Engineer: The target is Stage V sporulation protein SpoVS, from the Terrabacteria group.

Target sequence, possibly a single domain: MENKELQPWELKVSSKSQVNSLAGAIAKVYKQYGKAELITIGAGALNQATKAVARARGFTASSGHNLGIIPVYSQVVIEEEERTTLRLQVVDVKYI

Starting minibinder: QYSKKEKKKFKKELNKIVKKVEKKAEKKIKKEAKDSDERIEAANEIYGDTKKEIKDFAKKNGVPDVQDALMDAAVIVQKFI

Here is the predicted structure of the unmutated complex.
């Protein structure tokens, strides 16, 4: 088993993740670490992750952040198999 | 309009609500959930219940901003998924 523990700014997303809950977590993590990354496998998880970033903009607008995403291909090991993922790197668009 | 003492009291009460999330998550997500679907469902239920409790507290006491408490609750459940 070669699963790596998540960093504090990394968030697992599933197709069943709720947008409001995930958005709150994104906002908190971004405020704490200056970054957040959403790990998605499949279209359903990507949909919830993207919606959650959109909602998180409401939580962080008062702090002067304008959040966006940079999608990056990656791999994870699940049940001893490598799976291709999309990681959404949450960024403040005024600094890129 | 609230004094410094009243704001501190409200923060303390909101923190009590948020602290319950970790115990619920440890039990229902970490120990009782059998798979990833059950972990996520338990996380959704815990967050939904906690959000309702926080918003009910805010409405009853006229507290205008509970976003920090909501975000704290959200990140706690996310850690157990």
């Amino acid at each position: 088993m070669e699963n790596k523990e998540l960093q504090p700014w990394e968030l697992k997303v599933s197709s069943k993740s709720q947008v409001n809950s995930l958005a709150g977590a994104i906002a908190k993590v971004y405020k704490q670490y200056g970054k957040a990354e959403l790990i998605t496998i499949g279209a359903g998880a990507l949909n919830q992750a993207t919606k959650a970033v959109a909602r998180a903009r409401g939580f962080t607008a008062s702090s002067g952040h304008n959040l966006g995403i940079i999608p990056v291909y990656s791999q994870v090991v699940i049940e001893e198999e490598e799976r291709t993922t999309l990681r959404l790197q949450v960024v403040d668009v005024k600094y890129i | 309009q609230y004094s410094k003492k009243e704001k501190k009291k409200f923060k303390k009460e909101l923190n009590k609500i948020v602290k319950k999330v970790e115990k619920k998550a440890e039990k229902k997500i970490k120990k009782e959930a059998k798979d990833s679907d059950e972990r996520i469902e338990a996380a959704n239920e815990i967050y939904g219940d906690t959000k309702k409790e926080i918003k009910d507290f805010a409405k009853k006491n006229g507290v205008p901003d509970v976003q920090d408490a909501l975000m704290d609750a959200a990140v706690i459940v996310q850690k157990f998924i």

Analyst: All structures and effects discussed here come from computation, not from experimental measurement.

Engineer: The first step is p.Tyr47Phe, in binder helix 2. What happens without the hydroxyl?

Analyst: Tyr47 rests against target Ser21. The predicted effect is negative, so the starting design remains the reference. The variant has no reliable pose to read contacts from, but the hydroxyl may matter beside this polar part of the target.

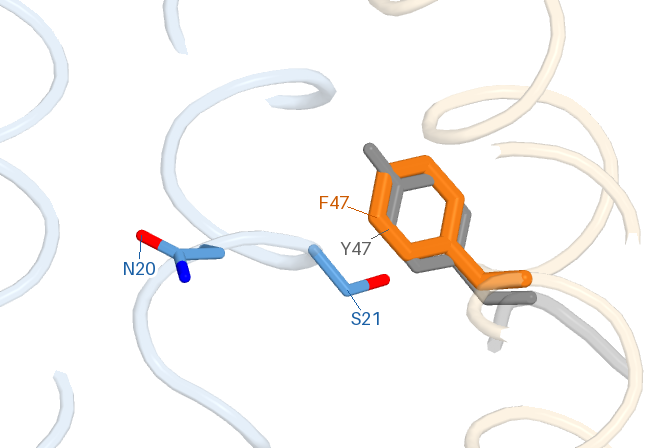
Binder p.Tyr47Phe near target Asn20 and Ser21, with the old side chain gray, the new one orange and target residues blue. Each close-up shows one of several predicted models, with close polar atoms joined by dashes; the text counts only contacts that most of the models share.

Engineer: What about p.Ala74Phe, in helix 3?

Analyst: Ala74 lies against target Gly24 and Ala25. This substitution is predicted to be strongly deleterious, and the binder cannot be placed with confidence. Such small target residues let a helix approach closely, probably leaving no room for a ring.

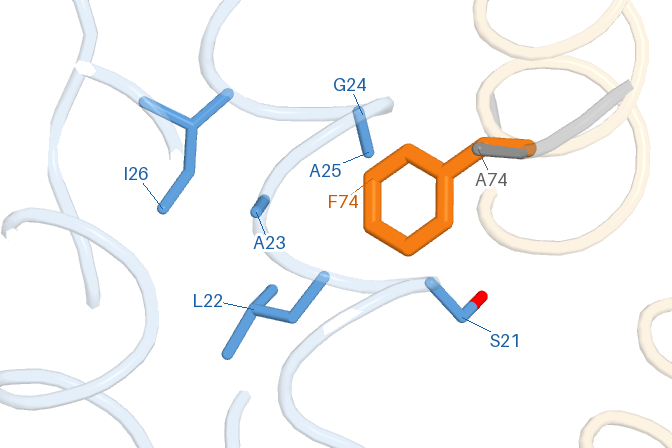
Binder p.Ala74Phe, laid onto the reference pose beside target Ser21 through Ile26.

Engineer: How does p.Lys79Arg fare, on the same helix?

Analyst: Lys79 has no consistent contact with the target. The predicted effect is positive, and this becomes the reference. Arg79 touches target Pro8 and hydrogen-bonds to its backbone, while binder Met71 loses contact with target Ala27. Arginine keeps the charge, and its longer reach and extra hydrogen-bond donors may explain the gain.

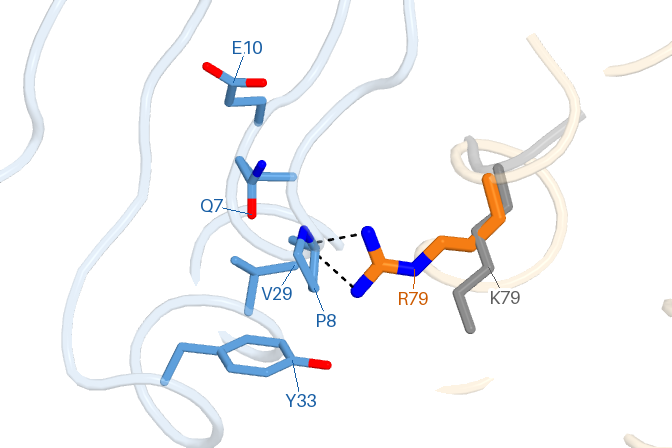
Binder p.Lys79Arg with target Gln7, Pro8, Glu10, Val29 and Tyr33.

Engineer: And p.Gly48Asn, in helix 2?

Analyst: Gly48 makes no lasting target contact. The substitution is predicted to be beneficial and joins Arg79 in the reference. Asn48 hydrogen-bonds to target Gln18, a pairing of amides that plausibly supplies the improvement. Binder Arg79 loses its interactions with target Pro8, so those appear dispensable.

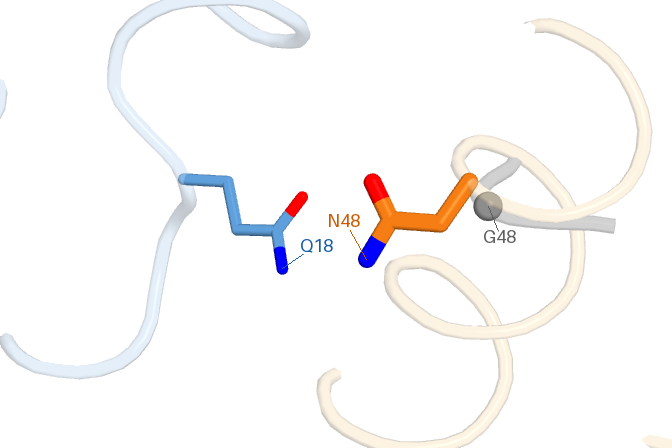
Binder p.Gly48Asn beside target Gln18.

Engineer: What does p.Asn44His do, one turn earlier?

Analyst: Asn44 hydrogen-bonds to the backbone of target Lys16 and leans on target Gln18. Here the predicted effect is negative, and Asn44 stays. His44 touches target Ser17 and Gln18, bonding to the Gln18 backbone instead. Binder Val75 gains contact with target Ala25, but binder Glu41 loses its salt bridge to target Lys16, and binder Gln67 leaves target Phe59. The larger ring may shift how the binder sits.

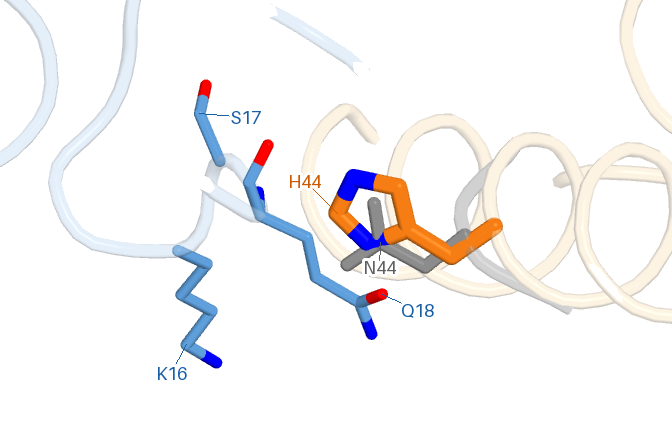
Binder p.Asn44His with target Lys16, Ser17 and Gln18.

Engineer: The next step is p.Ala74Asn. What is predicted?

Analyst: In the current reference, Ala74 nestles against target Ser21, Gly24 and Ala25. The predicted effect is strongly negative, and no dependable pose emerges. Asparagine is much smaller than phenylalanine but may still crowd the site, and burying an amide without hydrogen-bond partners is generally costly.

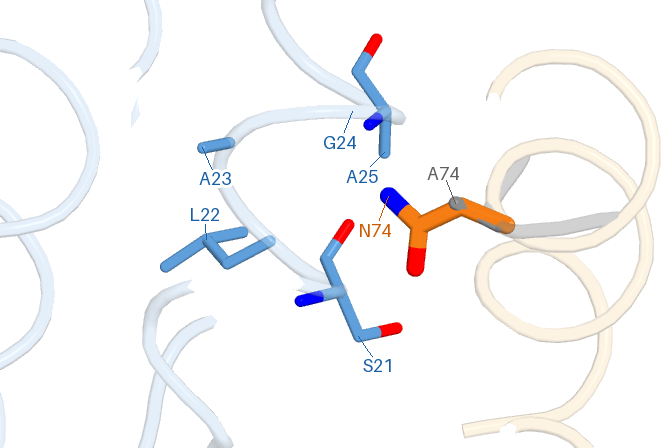
Binder p.Ala74Asn, overlaid on the reference pose with target Ser21 through Ala25.

Engineer: And p.Ala74Gly?

Analyst: That removes the methyl group facing target Ser21, Gly24 and Ala25. It is predicted to be strongly deleterious, so alanine stays. The binder's placement is again uncertain. Glycine probably leaves a gap, and its flexibility may also weaken the helix.

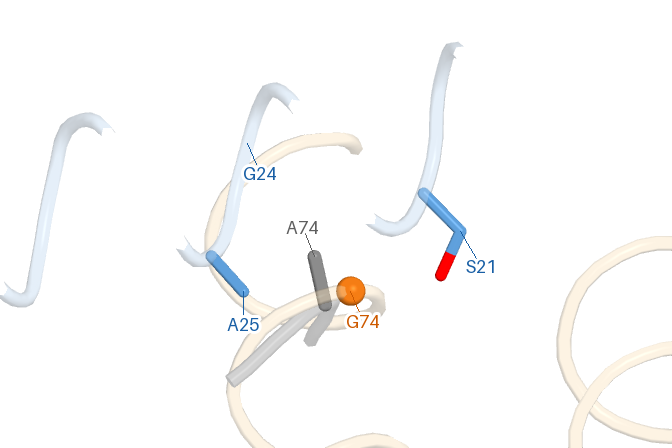
Binder p.Ala74Gly opposite target Ser21, Gly24 and Ala25.

Engineer: How does p.Tyr47Ser compare with the reference?

Analyst: Tyr47 still sits against target Ser21. Serine is predicted to be deleterious and is not kept. It only grazes target Gln18 and Ser21. Binder Ala74 loses contact with target Gly24, although binder Val75 picks up target Ala25. Together with the phenylalanine result, this suggests that neither ring nor hydroxyl is enough alone: the ring may provide packing while holding the hydroxyl out toward the target.

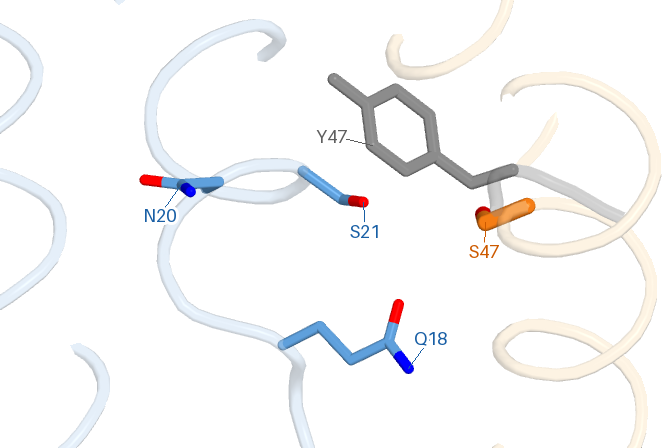
Binder p.Tyr47Ser with target Gln18, Asn20 and Ser21.

Engineer: What comes of p.Asn44Asp?

Analyst: Asn44 bonds to the target's Lys16 backbone and touches its Gln18. The predicted effect is strongly negative. Asp44 still touches Gln18, but the backbone bond disappears, as does the bond from binder Asn48 to target Gln18. Binder Met71 regains target Ala27. Aspartate has nearly the shape of asparagine but cannot donate a hydrogen bond to a backbone carbonyl. Given the histidine result too, the position seems to need a donor with asparagine's geometry.

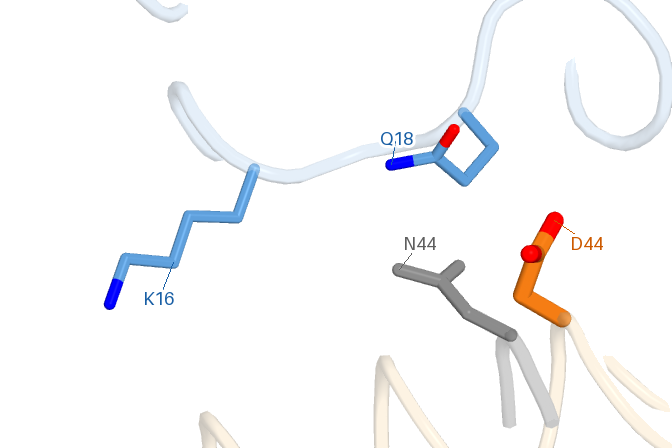
Binder p.Asn44Asp beside target Lys16 and Gln18.

Engineer: What about p.Ala74Arg?

Analyst: It replaces the alanine lying against target Ser21, Gly24 and Ala25, and is predicted to be strongly deleterious. The reference is unchanged. There is no trustworthy pose, but a long, charged side chain presumably cannot fit where the chains come so close.

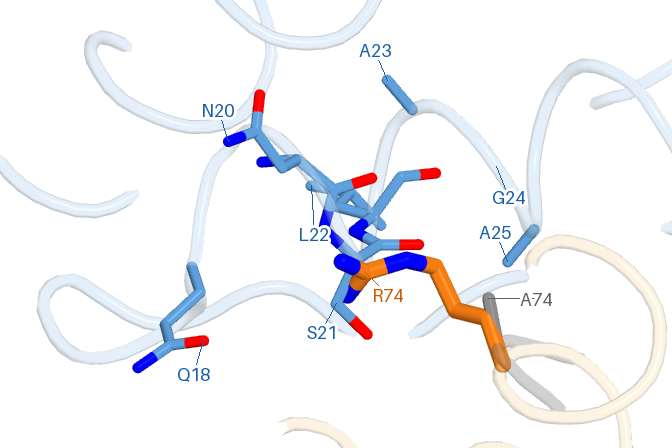
Binder p.Ala74Arg, laid onto the reference pose with target Gln18 and Asn20 through Ala25.

Engineer: And at the neighboring position, p.Val75Ala?

Analyst: Val75 contacts target Lys28 in the reference. The predicted effect is positive, and Ala75 is carried forward with Asn48 and Arg79. Alanine touches the same lysine, so the contacts don't explain the gain. One possibility is that alanine suits a helix better than beta-branched valine does.

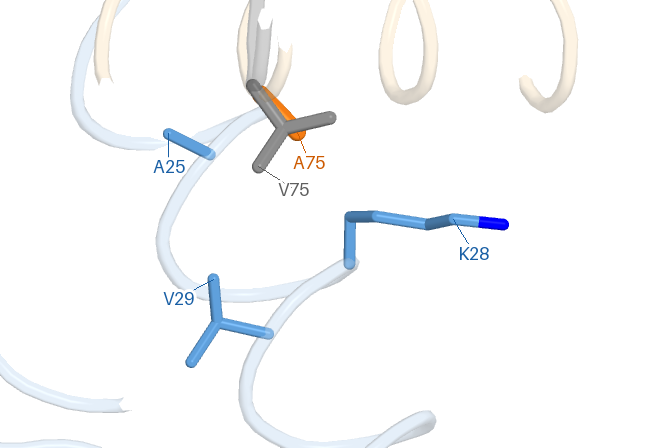
Binder p.Val75Ala with target Ala25, Lys28 and Val29.

Engineer: Farther along helix 3, what does p.Gln78Leu do?

Analyst: Gln78 lies against target Leu11 and Ala25 and hydrogen-bonds to the backbone of target Lys12. Leucine has a strongly negative predicted effect, so glutamine stays. The variant cannot be positioned reliably. Leucine offers nonpolar surface but no side-chain hydrogen bonding, which suggests that the bond to the backbone is an important anchor.

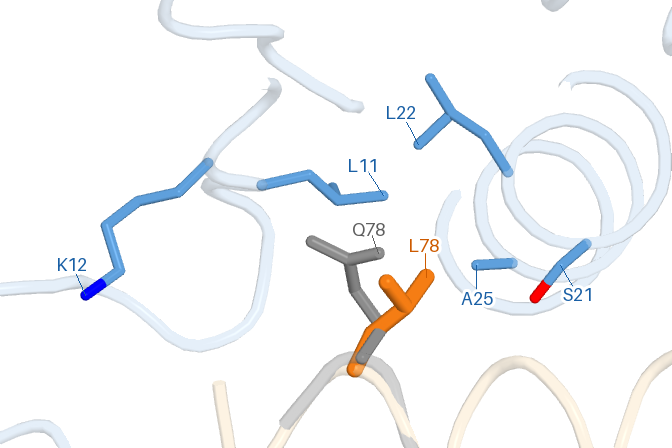
Binder p.Gln78Leu, overlaid on the reference pose with target Leu11, Lys12, Ser21, Leu22 and Ala25.

Engineer: How about p.Phe57Tyr, in helix 2?

Analyst: Phe57 has no persistent target contact. The substitution is predicted to be neutral and is not retained. Tyr57 doesn't engage the target either, so its hydroxyl probably has little to offer the interface. Binder Ile40 gains contact with target Ser14, without evident benefit.

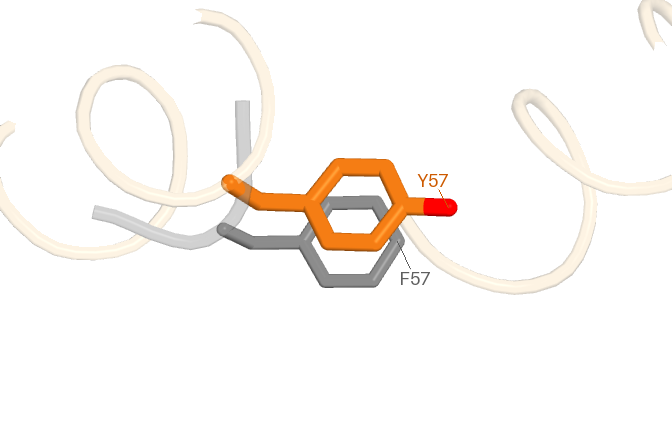
Binder p.Phe57Tyr, with no target residue near enough to be drawn.

Engineer: What does p.Ala74Gly do now that the reference carries Ala75?

Analyst: Ala74 still meets target Ser21, Gly24 and Ala25. Once more, glycine is predicted to be strongly deleterious. This time there is a pose to read: Gly74 only brushes target Ser21 and Ala25, and a new hydrogen bond from the backbone of binder Asn44 to target Gln18 does not compensate. With glycine and the larger residues all faring badly, a methyl group appears to match the space.

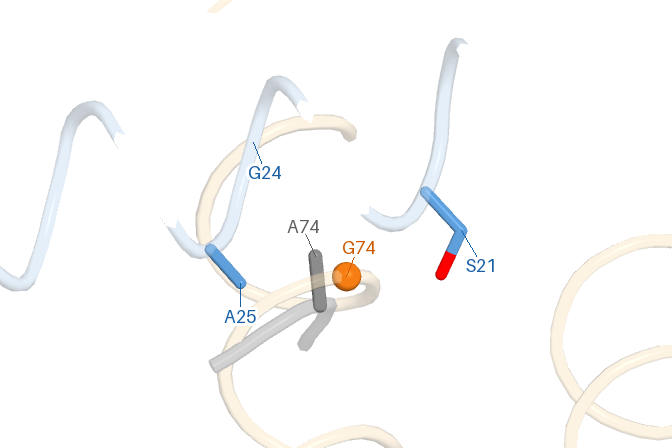
Binder p.Ala74Gly facing target Ser21, Gly24 and Ala25.

Engineer: What is the prediction for p.Glu41Trp, in helix 2?

Analyst: Glu41 forms a salt bridge with target Lys16. The predicted effect is strongly negative, and glutamate is kept. Trp41 finds no stable partner on the target, though binder Ile40 gains contact with target Ser14. The likely cost is the lost charge pairing, which a bulky neutral ring does not replace here.

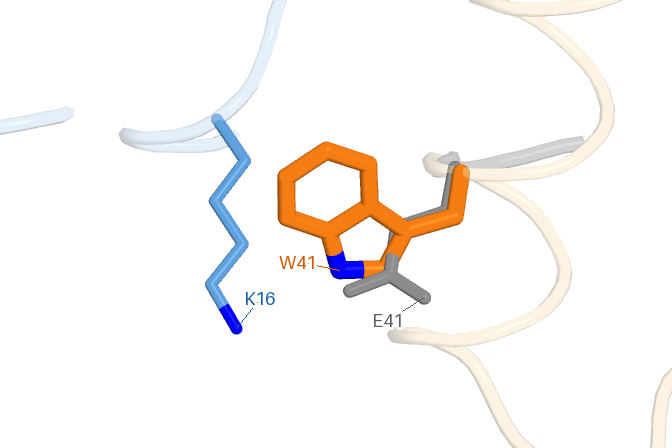
Binder p.Glu41Trp beside target Lys16.

Engineer: And next door, p.Ile40Val?

Analyst: Ile40 rests on target Lys16. Valine is predicted to be beneficial and enters the reference. Val40 touches both Ser14 and Lys16 of the target. Binder Glu41 now lies against that lysine as well as pairing with its charge, while binder Asp37 loses its salt bridge to it. The shorter side chain may let this region settle more snugly. The Ser14 contact alone is a doubtful explanation, since it also appears in steps that bring no improvement.

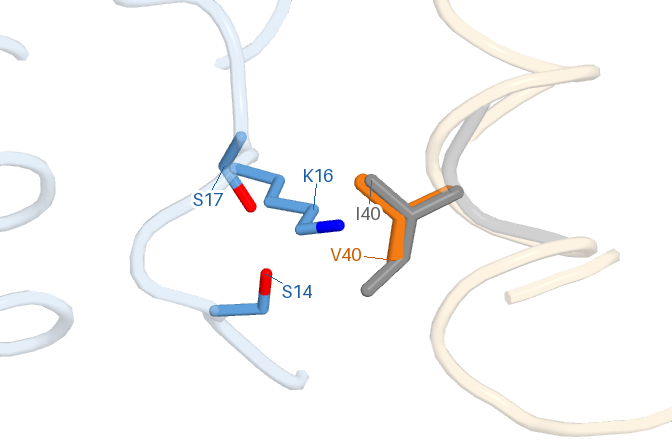
Binder p.Ile40Val with target Ser14, Lys16 and Ser17.

Engineer: Which design is best overall?

Analyst: The one combining p.Ile40Val, p.Gly48Asn, p.Val75Ala and p.Lys79Arg. Relative to the start, the predicted effect is strongly positive, and the interface is modelled with confidence.

Final sequence: QYSKKEKKKFKKELNKIVKKVEKKAEKKIKKEAKDSDERVEAANEIYNDTKKEIKDFAKKNGVPDVQDALMDAAAIVQRFI

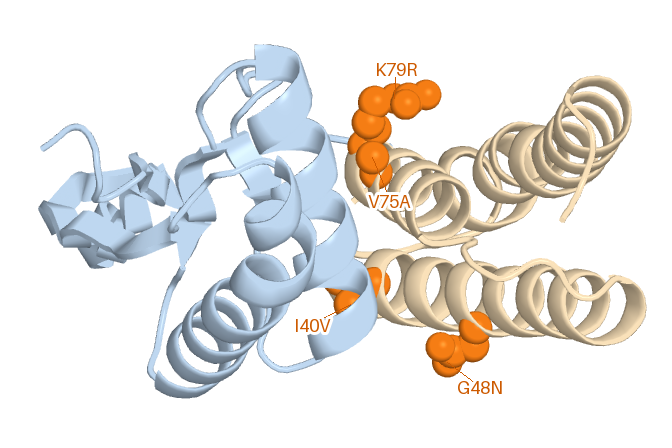
The whole final complex, with the target pale blue, the binder pale orange and side chains that differ from the start as orange spheres.

Engineer: So what does this target want from a binder?

Analyst: The predictions favor a close fit held by precisely placed polar groups. On binder helix 3, they favor alanine at 74, against target Ser21, Gly24 and Ala25, and glutamine at 78, bonding to the target's Lys12 backbone. Alanine is preferred to valine at 75, beside target Lys28. Arginine is preferred to lysine at 79, although its target contact does not persist.

On helix 2, they favor a compact valine at 40 and an acidic glutamate at 41 around target Lys16. Asparagines at 44 and 48 bond to the target's Lys16 backbone and Gln18, respectively, and tyrosine at 47 lies on target Ser21. The model also pairs binder Asp72 with target Lys28, but no substitution tests that salt bridge.

The predictions disfavor adding or removing bulk at binder position 74, replacing the amides at 44 or 78, giving up the ring or hydroxyl at 47, and trading the charge at 41 for a large aromatic side chain.